# Side-chain replacements in a nanobody designed against a bacterial short-chain alcohol dehydrogenase-like protein

The starting design is a 125-residue nanobody, modelled with all three complementarity-determining regions (CDRs) against a bacterial short-chain alcohol dehydrogenase-like protein. All structures and binding effects described here are computed, not measured.

Target sequence: MDLSNVFSLDSKIALITGASKGIGYSIAEVFAAAGAKVVISSRKQDDLDQLAKILRNKGYEVTGIACNVGKLEDLQNLVEKTVEKYGTIDILVNNAAANPVFGPVHETSSDAFDKIMNVNLKAPFELMKLCLPYLRNSSNASVINISSVGGLSPEVGLGIYSVSKAALISMSKVFAKEWGDYKIRVNVICPGLIKTKFSEALWSNEKIMNSMMKMLPIKRVGEPEEIGIMALFLASNSASYTTGAVLTADGGFTI

Starting design: QVQLVESGGGLVQTGGSLRLSCAASGRTGTIEGMGWFRQAPGKEREFVSSIYLIGGLTFYANSVKGRFTISRDNAKNTVYLQMNSLKAEDTAVYYCAAADLSEDSSVLGDDVDYWGQGTQVTVSS

This is the structural model for those sequences.
Amino acid sequence: MDLSNVFSLDSKIALITGASKGIGYSIAEVFAAAGAKVVISSRKQDDLDQLAKILRNKGYEVTGIACNVGKLEDLQNLVEKTVEKYGTIDILVNNAAANPVFGPVHETSSDAFDKIMNVNLKAPFELMKLCLPYLRNSSNASVINISSVGGLSPEVGLGIYSVSKAALISMSKVFAKEWGDYKIRVNVICPGLIKTKFSEALWSNEKIMNSMMKMLPIKRVGEPEEIGIMALFLASNSASYTTGAVLTADGGFTI
Amino acid sequence: QVQLVESGGGLVQTGGSLRLSCAASGRTGTIEGMGWFRQAPGKEREFVSSIYLIGGLTFYANSVKGRFTISRDNAKNTVYLQMNSLKAEDTAVYYCAAADLSEDSSVLGDDVDYWGQGTQVTVSS
């Protein structure tokens, strides 16, 4: 048994949303290091251009395409430009999300409710549909939806963000069942507290961190690369029998 | 579109107090947080304080902790910065900032979506 290439993504085209920072950026770098050609997407083209240049200087194939995932026209353009550049899409990572905001659930405005559901749930739904013609032609199609431990067990204060992430888990299982005939695998990663700019308000506060450490079996925040490596497994041929799975990486927080 | 209007700036002596206000108008329903940045002549704009509009979690730059307090009135879509024990180095134009619920937005750093016009605070000896 030769294990030297079991996680290779050579010649695969990966599209990753929310990829300018944190978990999405780490997934992009890990996939590129594994041989994928990676499209990174977020709202700001200038940020993506700078990050793509950094990654290309490491010898990776990376292209930045701006997209507001809350706008269907932008999602259509993202897929069109990706296919124009690379000819297909083999791997889709839905990582873009509206920020979680701690507070009483009933204080969530109707507009914020719609925004959170549109970005965290509807955008992955639309993007998966747009990618379908390319995914079903791939020899190893993989969709990875980044949810949250809050989608498994809501924390007081996460509100509609938790609802959206639970819905994303359920939707992912629906697609996994129906797209099995197309040989498209659909899986979910549920991160816990990961050291990112997105979560800086939490991990930079000593009182919050001390309280969290008492509840974590692994007494630290996770690093984005720890999520990136899990995503690499799910994207690779090594996960060929894995679909509809919900994988937690939370230091044991939810057990 | 969101518009931010600051008020409350002015001239004050060292050790004095000022209260800044920032009223938000327009499509404010997806604003996650609001805050204050400042820019002294010849310097880069720097973070001062912010508050999340849901839950009220607050943040402060180290240079203002214990002296400045940010608060909000959600009914008026307004945030306030109470500035006490003012020092000469607090002299700056103070800008109101707001961030949307977008993946790339933050009132803690560079990714602010909306800026106000600024209000001058001058602290004299």

Numbering is sequential along each chain and follows no antibody scheme. In CDR1, the Gly29 backbone hydrogen-bonds to target Ser109, Thr30 rests against target Asp111 and Lys115, and Glu32 meets target Asn99 and Val101. In CDR2, Tyr52 and Ile54 also lie against target Val101. CDR3 places Leu101 on target Ala112 and Ile116, and its aspartates form salt bridges: Asp100 with target Lys115, Asp111 with target Lys21 and Lys44, and Asp113 with target Arg43.

Each mutant is built from and compared with the working design, the best sequence up to that point.

## 1. p.Glu32Tyr, p.Leu101Tyr, p.Ser102Asn and p.Asp104Glu

These replacements greatly enhance predicted affinity and are all carried forward. Binder Tyr101 keeps the leucine's contacts with target Ala112 and Ile116, and its larger ring also reaches target Ala98, Val101 and Lys115. Binder Asn102 trades a backbone hydrogen bond to target Asn99 for a hydrogen bond to target Lys115 and contact with target Arg43.

Binder Tyr32 gives up target Asn99 but stays on target Val101, a nonpolar partner that may suit a ring better than a carboxylate. Binder Glu104 retains the hydrogen bond to target Ser20 while shifting from target Arg43 to Lys21. Elsewhere, binder Ile54 gains target Glu107, binder Leu108 gains target Ala201, and the binder Glu103 backbone bonds to target Arg43. Broader packing plausibly contributes, although no single replacement can be credited.

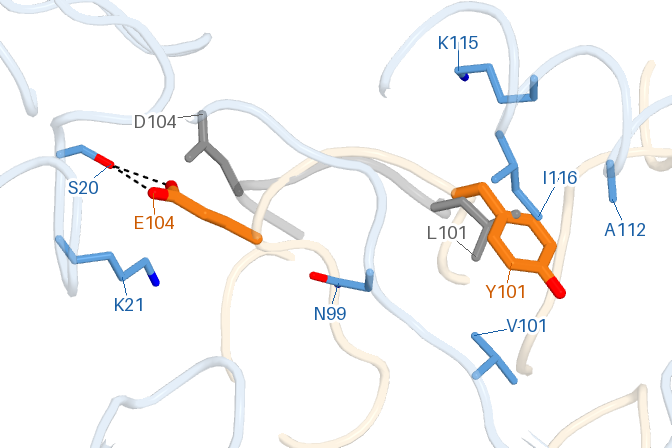
Close-up of p.Leu101Tyr and p.Asp104Glu, with old side chains in gray, new ones in orange and target residues, including Ser20, Lys21, Ala112 and Ile116, in blue. Throughout, dashed lines are the polar contacts of just the one model drawn; the text counts only contacts that most of the models share.

## 2. p.Gly29Val, p.Tyr52Met, p.Phe59Asn and p.Ser105Tyr

This form is predicted to perform far worse than the working design and is set aside. It cannot be placed reliably on the target, so only the earlier contacts offer clues. Binder Ser105 hydrogen-bonds to target Arg43 and, through its backbone, Asn99, where a tyrosine may not fit. Valine could also disturb the binder Gly29 backbone near target Ser109, and methionine removes a ring from target Val101.

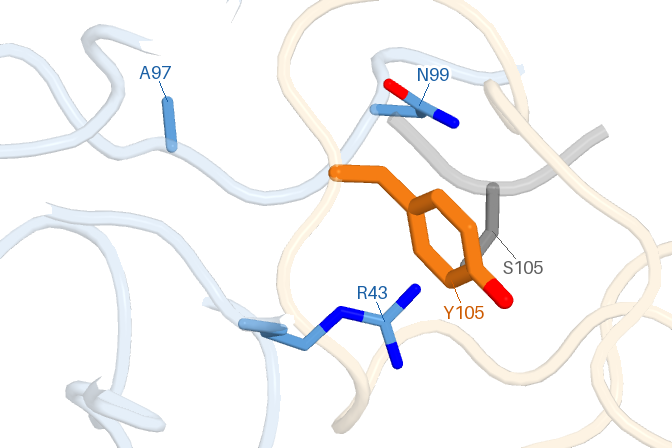
p.Ser105Tyr laid onto the working design's pose, with target Arg43, Ala97 and Asn99.

## 3. p.Ile54Arg and p.Val112Ala

In the computational screen, this pair is predicted to weaken binding sharply and is not kept. No dependable binding geometry emerges. Binder Ile54 sits against target Gly103 and Glu107, whereas binder Val112 has no consistent target partner. Arginine might seem to complement the glutamate, but it may be too long and polar for this spot. An effect of alanine on CDR3 shape is also possible.

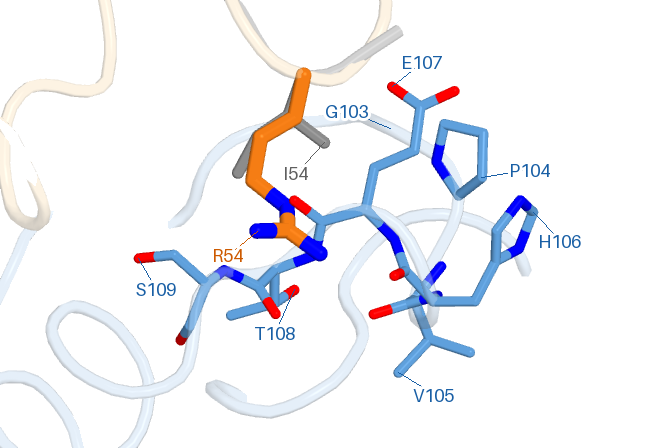
p.Ile54Arg overlaid on the working design's pose, with target Gly103, Pro104 and Glu107.

## 4. p.Ile54Arg and p.Leu108Arg

With these arginines in the binder, predicted affinity falls steeply, and the working design stands. The mutant's orientation is uncertain. Charged groups replace both the isoleucine beside target Gly103 and the leucine on target Ala201. Sharing p.Ile54Arg with mutant 3 casts suspicion on that replacement, though neither mutant tests it alone.

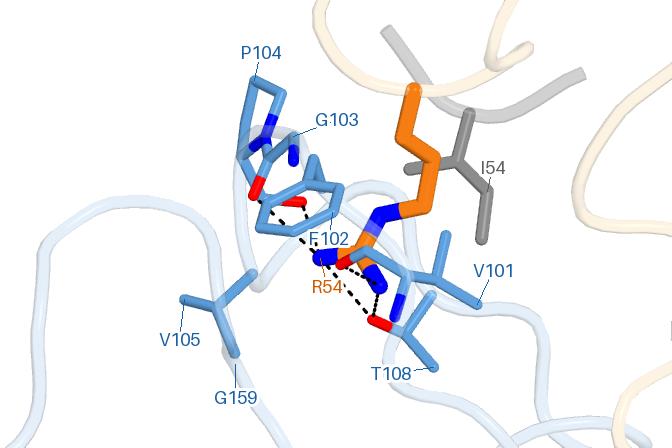
p.Ile54Arg with target Val101, Phe102, Gly103 and Pro104.

## 5. p.Tyr52Ser and p.Ile54Pro

These replacements reduce predicted affinity and are dropped. Binder Ser52 only grazes target Val101, while Pro54 settles against that valine in place of the isoleucine's partners, target Gly103 and Glu107. Binder Leu57 now meets target Phe102, binder Arg72 forms a salt bridge with target Glu107, and binder Asn102 pairs backbones with target Asn99.

However, target Lys115 loses its bonds to binder Asp100 and Asn102, and the latter also leaves target Arg43. The new contacts apparently do not compensate for these losses and the missing ring.

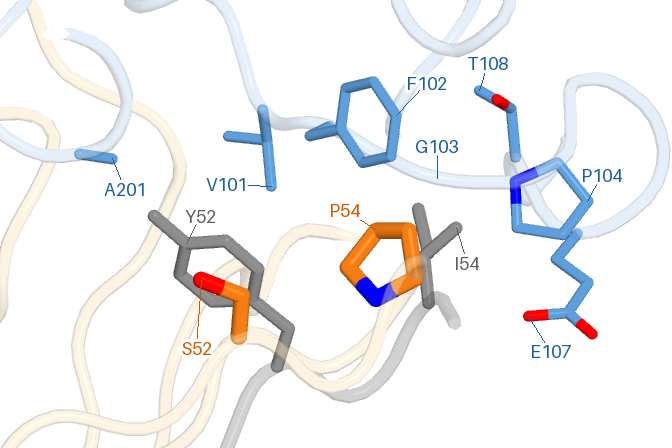
p.Ile54Pro and p.Tyr52Ser with target Val101, Phe102, Gly103 and Glu107.

## 6. p.Ile54Thr and p.Gly55Lys

The modelled mutant performs far worse than the working design, which is retained. No trustworthy pose is available. Threonine makes the side chain facing target Gly103 smaller and more polar. Binder Gly55 hydrogen-bonds through its backbone to target Glu107, and because glycine allows conformations that other residues disfavor, lysine may distort this loop despite its complementary charge.

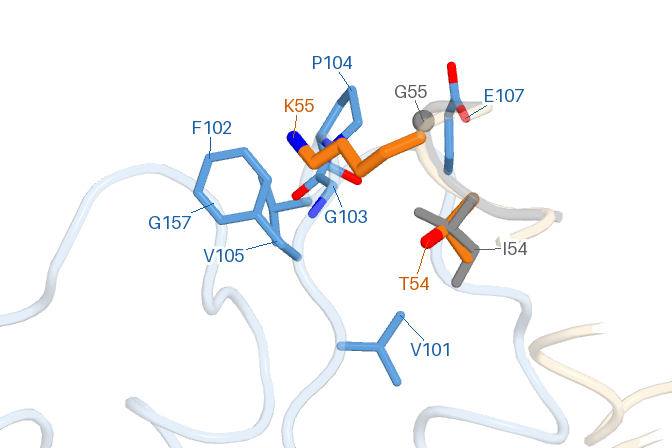
p.Ile54Thr and p.Gly55Lys laid onto the working design's pose, with target Val101, Gly103 and Glu107.

## 7. p.Gly29Asp, p.Tyr32Trp, p.Phe59Trp and p.Leu108Ile

This combination is predicted to weaken binding greatly and is discarded. Its contacts cannot be assigned with confidence. Aspartate puts a charged side chain where the binder backbone approaches target Ser109. The tryptophans add bulk where binder Tyr32 covers target Val101 and binder Phe59 brushes target Ala201 and Ser204. Crowding is plausible, but its source is unresolved.

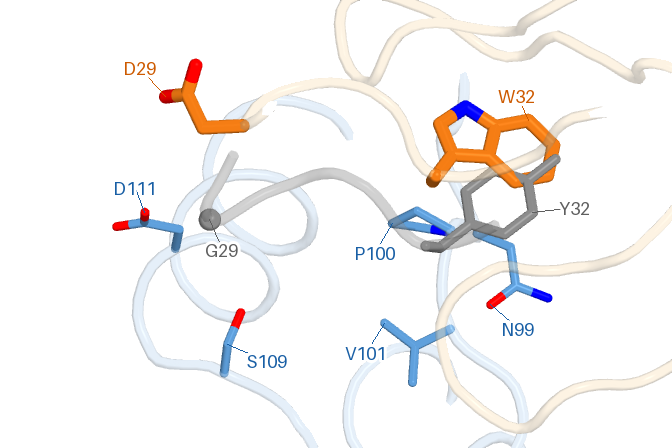
p.Tyr32Trp and p.Gly29Asp with target Asn99, Val101, Ser109 and Asp111.

## 8. p.Gly29Asp and p.Tyr52Trp

When these replacements enter the binder, computed affinity drops markedly, so neither is kept. The complex again has no reliable geometry. Tryptophan remains aromatic but may be too large for the place of binder Tyr52 on target Val101. Alternatively, the bond to target Ser109 may depend on glycine at binder position 29, which would also fit mutants 2 and 7.

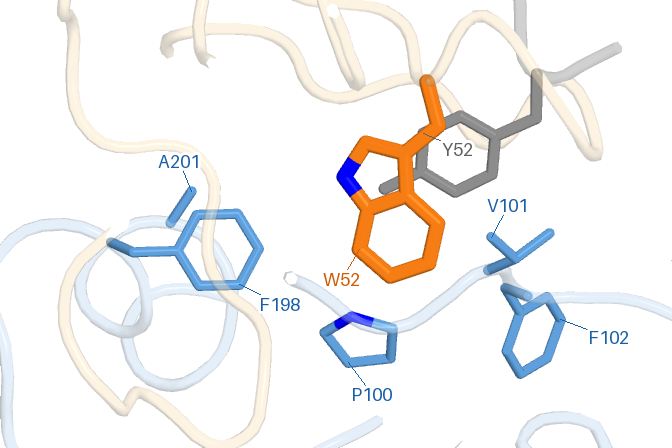
p.Tyr52Trp with target Val101, Phe102, Phe198 and Ala201.

## 9. p.Tyr52Glu, p.Asp100Pro, p.Asp111Tyr and p.Asp113Ala

These replacements strongly reduce predicted affinity and are not adopted. The mutant finds no convincing placement. It lacks the aspartates that pair with target Lys115, Lys21, Lys44 and Arg43, so lost charge complementarity is a likely factor. Exchanging the ring beside target Val101 for a carboxylate could add to the cost.

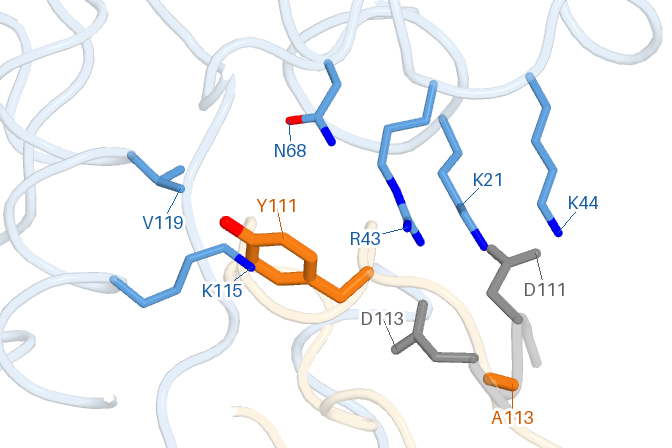
p.Asp111Tyr and p.Asp113Ala overlaid on the working design's pose, with target Lys21, Arg43 and Lys44.

## 10. p.Tyr32Phe and p.Glu104Asp

This form is predicted to perform better than the working design and takes its place. Binder Phe32 lies on target Val101 as tyrosine does, suggesting that the hydroxyl is dispensable. Binder position 104 returns to its original aspartate, giving up the hydrogen bond to target Ser20 and the packing against target Lys21. It now only skims those residues and target Arg43, Ala97, Asn99 and Phe198. The contacts do not explain the gain.

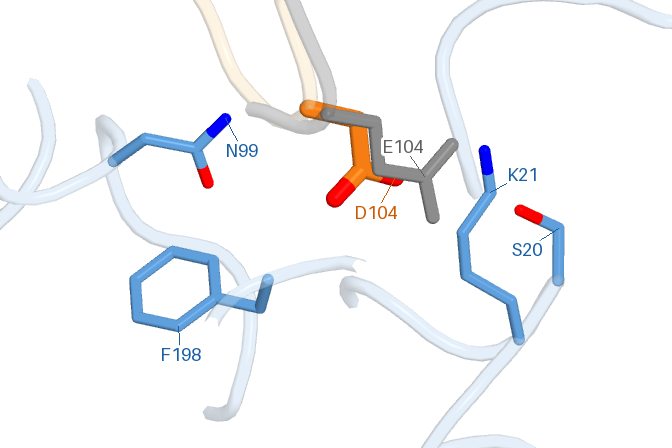
p.Glu104Asp with target Ser20, Lys21, Asn99 and Phe198.

## 11. p.Phe32His and p.Tyr52His

The screen predicts much weaker binding for this pair, which is set aside. Both histidines still contact target Val101. Binder Ile54, however, leaves that valine and gains target Thr108, and binder Thr30 loses target Lys115. The smaller, more polar rings probably cover the valine less favorably, so preserving a contact need not preserve its value.

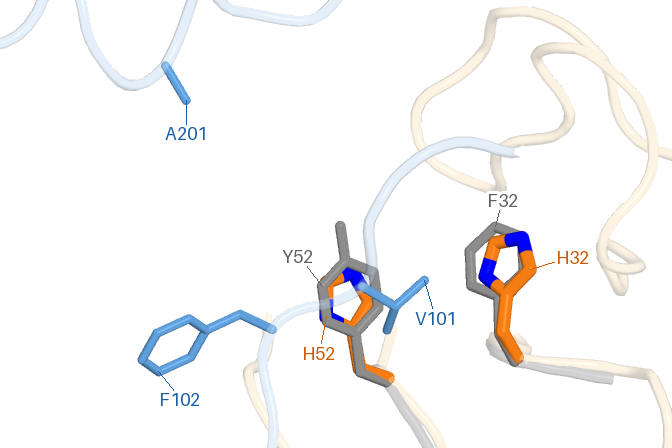
p.Tyr52His and p.Phe32His with target Val101, Phe102 and Ala201.

## 12. p.Phe32Tyr and p.Tyr52Asn

With these replacements, predicted affinity falls sharply, and the working design is unchanged. Both new side chains touch target Val101, and backbone hydrogen bonds appear from binder Gly29 to target Ala112 and from binder Asn102 to target Asn99. Meanwhile, binder Ile54 loses target Val101, and target Lys115 loses its packing with binder Thr30 and its salt bridge with binder Asp100. Since binder Tyr32 is accommodated in mutant 1, the asparagine is the likelier main cause, though the restored hydroxyl may contribute.

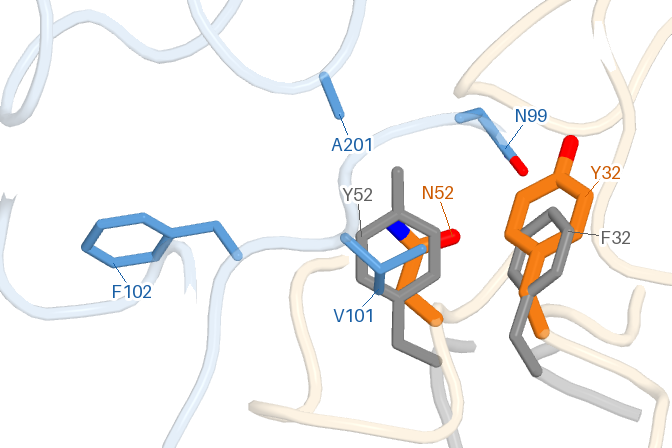
p.Tyr52Asn and p.Phe32Tyr with target Asn99, Val101, Phe102 and Ala201.

## 13. p.Leu53Val and p.Phe59Leu

These replacements reduce modelled affinity and are not retained. Binder position 53 has only glancing contact with target Glu107 before and after, and binder position 59 loses a faint contact with target Ala201. Such small differences do not readily account for the result; the original side chains may help support CDR2.

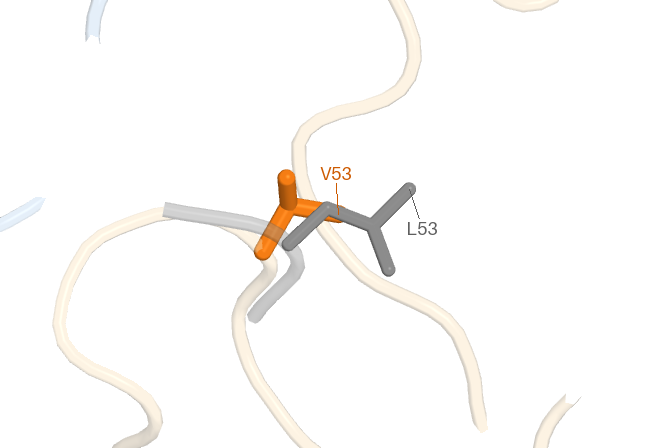
Close-up of p.Leu53Val, with no target residue near enough to be drawn.

## 14. p.Tyr52Trp, p.Leu53Val, p.Tyr101Arg and p.Glu103Ser

This form is computed to perform far worse than the working design and is discarded. Its position on the target is unresolved. Arginine brings a charge to the largely nonpolar site of binder Tyr101, next to the positive target Lys115. Serine may be too short to reach target Ser42 and Ala96 as binder Glu103 does. The CDR2 replacements, shared with mutants 8 and 13, may also matter.

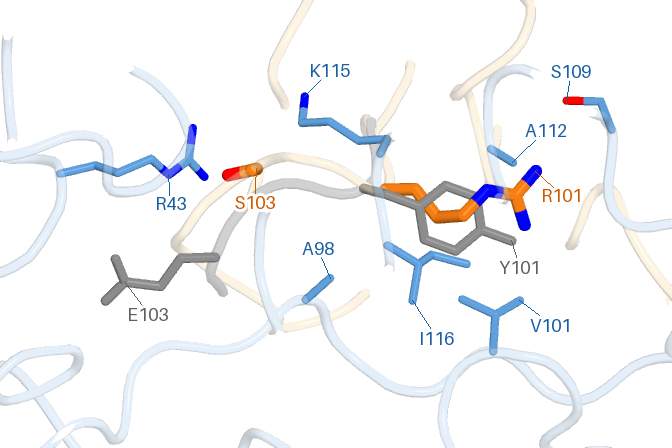
p.Tyr101Arg and p.Glu103Ser laid onto the working design's pose, with target Arg43, Ala98, Lys115 and Ile116.

## 15. p.Arg27Met, p.Gly29Asp, p.Ile54Val and p.Tyr101Glu

These replacements are predicted to weaken binding severely, and none is kept. No reliable complex results. Glutamate could in principle pair with target Lys115, but it is unlikely to match the ring's packing across target Ala98, Val101, Ala112 and Ile116. The mutant also removes binder Gly29 and shortens binder Ile54, both at the interface, so the cause remains open. Binder Arg27 has no persistent target contact to lose.

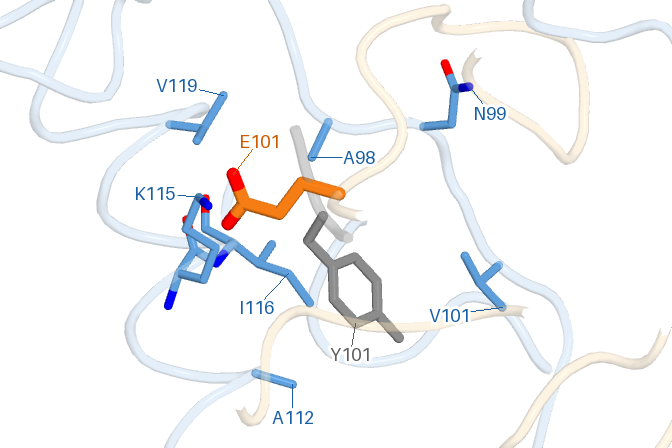
p.Tyr101Glu overlaid on the working design's pose, with target Ala98, Val101, Ala112, Lys115 and Ile116.

## 16. p.Phe32Asn and p.Gly55His

When the binder carries this pair, predicted affinity falls greatly, and the working design stands. Without a dependable pose, two explanations remain plausible. Asparagine removes aromatic cover from target Val101, and histidine may strain the binder backbone that bonds to target Glu107, as lysine may in mutant 6.

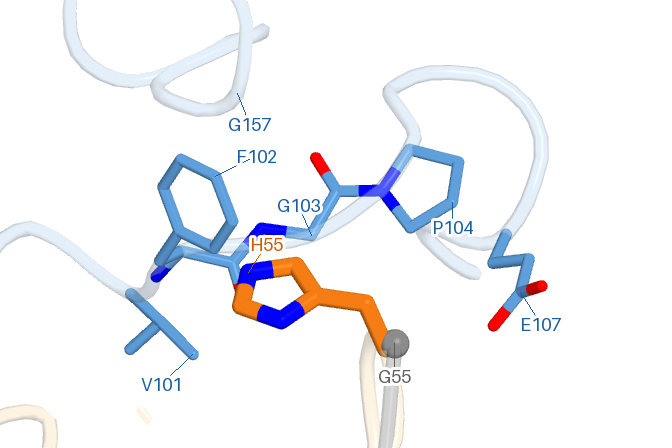
p.Gly55His laid onto the working design's pose, with target Val101, Gly103 and Glu107.

## Final design and interface preferences

Mutant 10 is the best design overall and is predicted to bind far better than the start, with a confidently modelled interface. Its net replacements are p.Glu32Phe, p.Leu101Tyr and p.Ser102Asn.

Final design: QVQLVESGGGLVQTGGSLRLSCAASGRTGTIFGMGWFRQAPGKEREFVSSIYLIGGLTFYANSVKGRFTISRDNAKNTVYLQMNSLKAEDTAVYYCAAADYNEDSSVLGDDVDYWGQGTQVTVSS

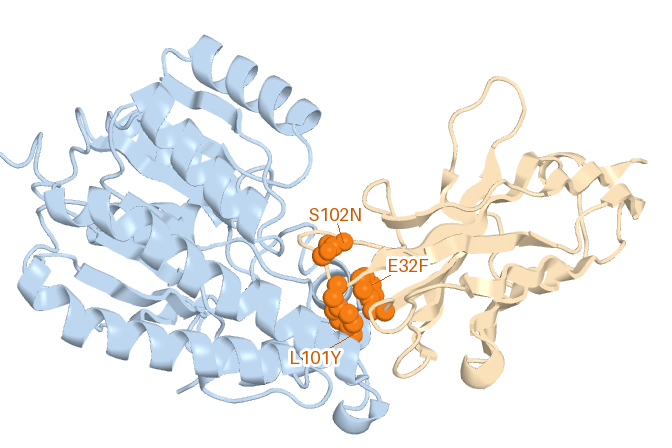
The whole final complex, with the target in pale blue, the binder in pale orange and side chains that differ from the start as orange spheres.

Every mutant combines replacements, so preferences at single positions are inferences. The predictions favor nonpolar cover around target Val101, supplied by binder Phe32, Tyr52 and Ile54, with binder Tyr101 extending it to the target helix bearing Ala112, Lys115 and Ile116.

They also favor an acidic CDR3, with binder Asp100, Asp111 and Asp113 facing the target's lysines and Arg43. Binder Asn102 and Ser105 add compact hydrogen-bonding groups, while binder Glu103 and Thr30 add packing. Glycine appears preferable at binder positions 29 and 55, whose backbones bond to target Ser109 and Glu107, respectively.

The predictions disfavor combinations that put side chains on those glycines, remove the salt-bridging aspartates, place charges at binder positions 54 or 101, or exchange the rings at binder positions 32 and 52 for smaller polar residues or bulkier tryptophan.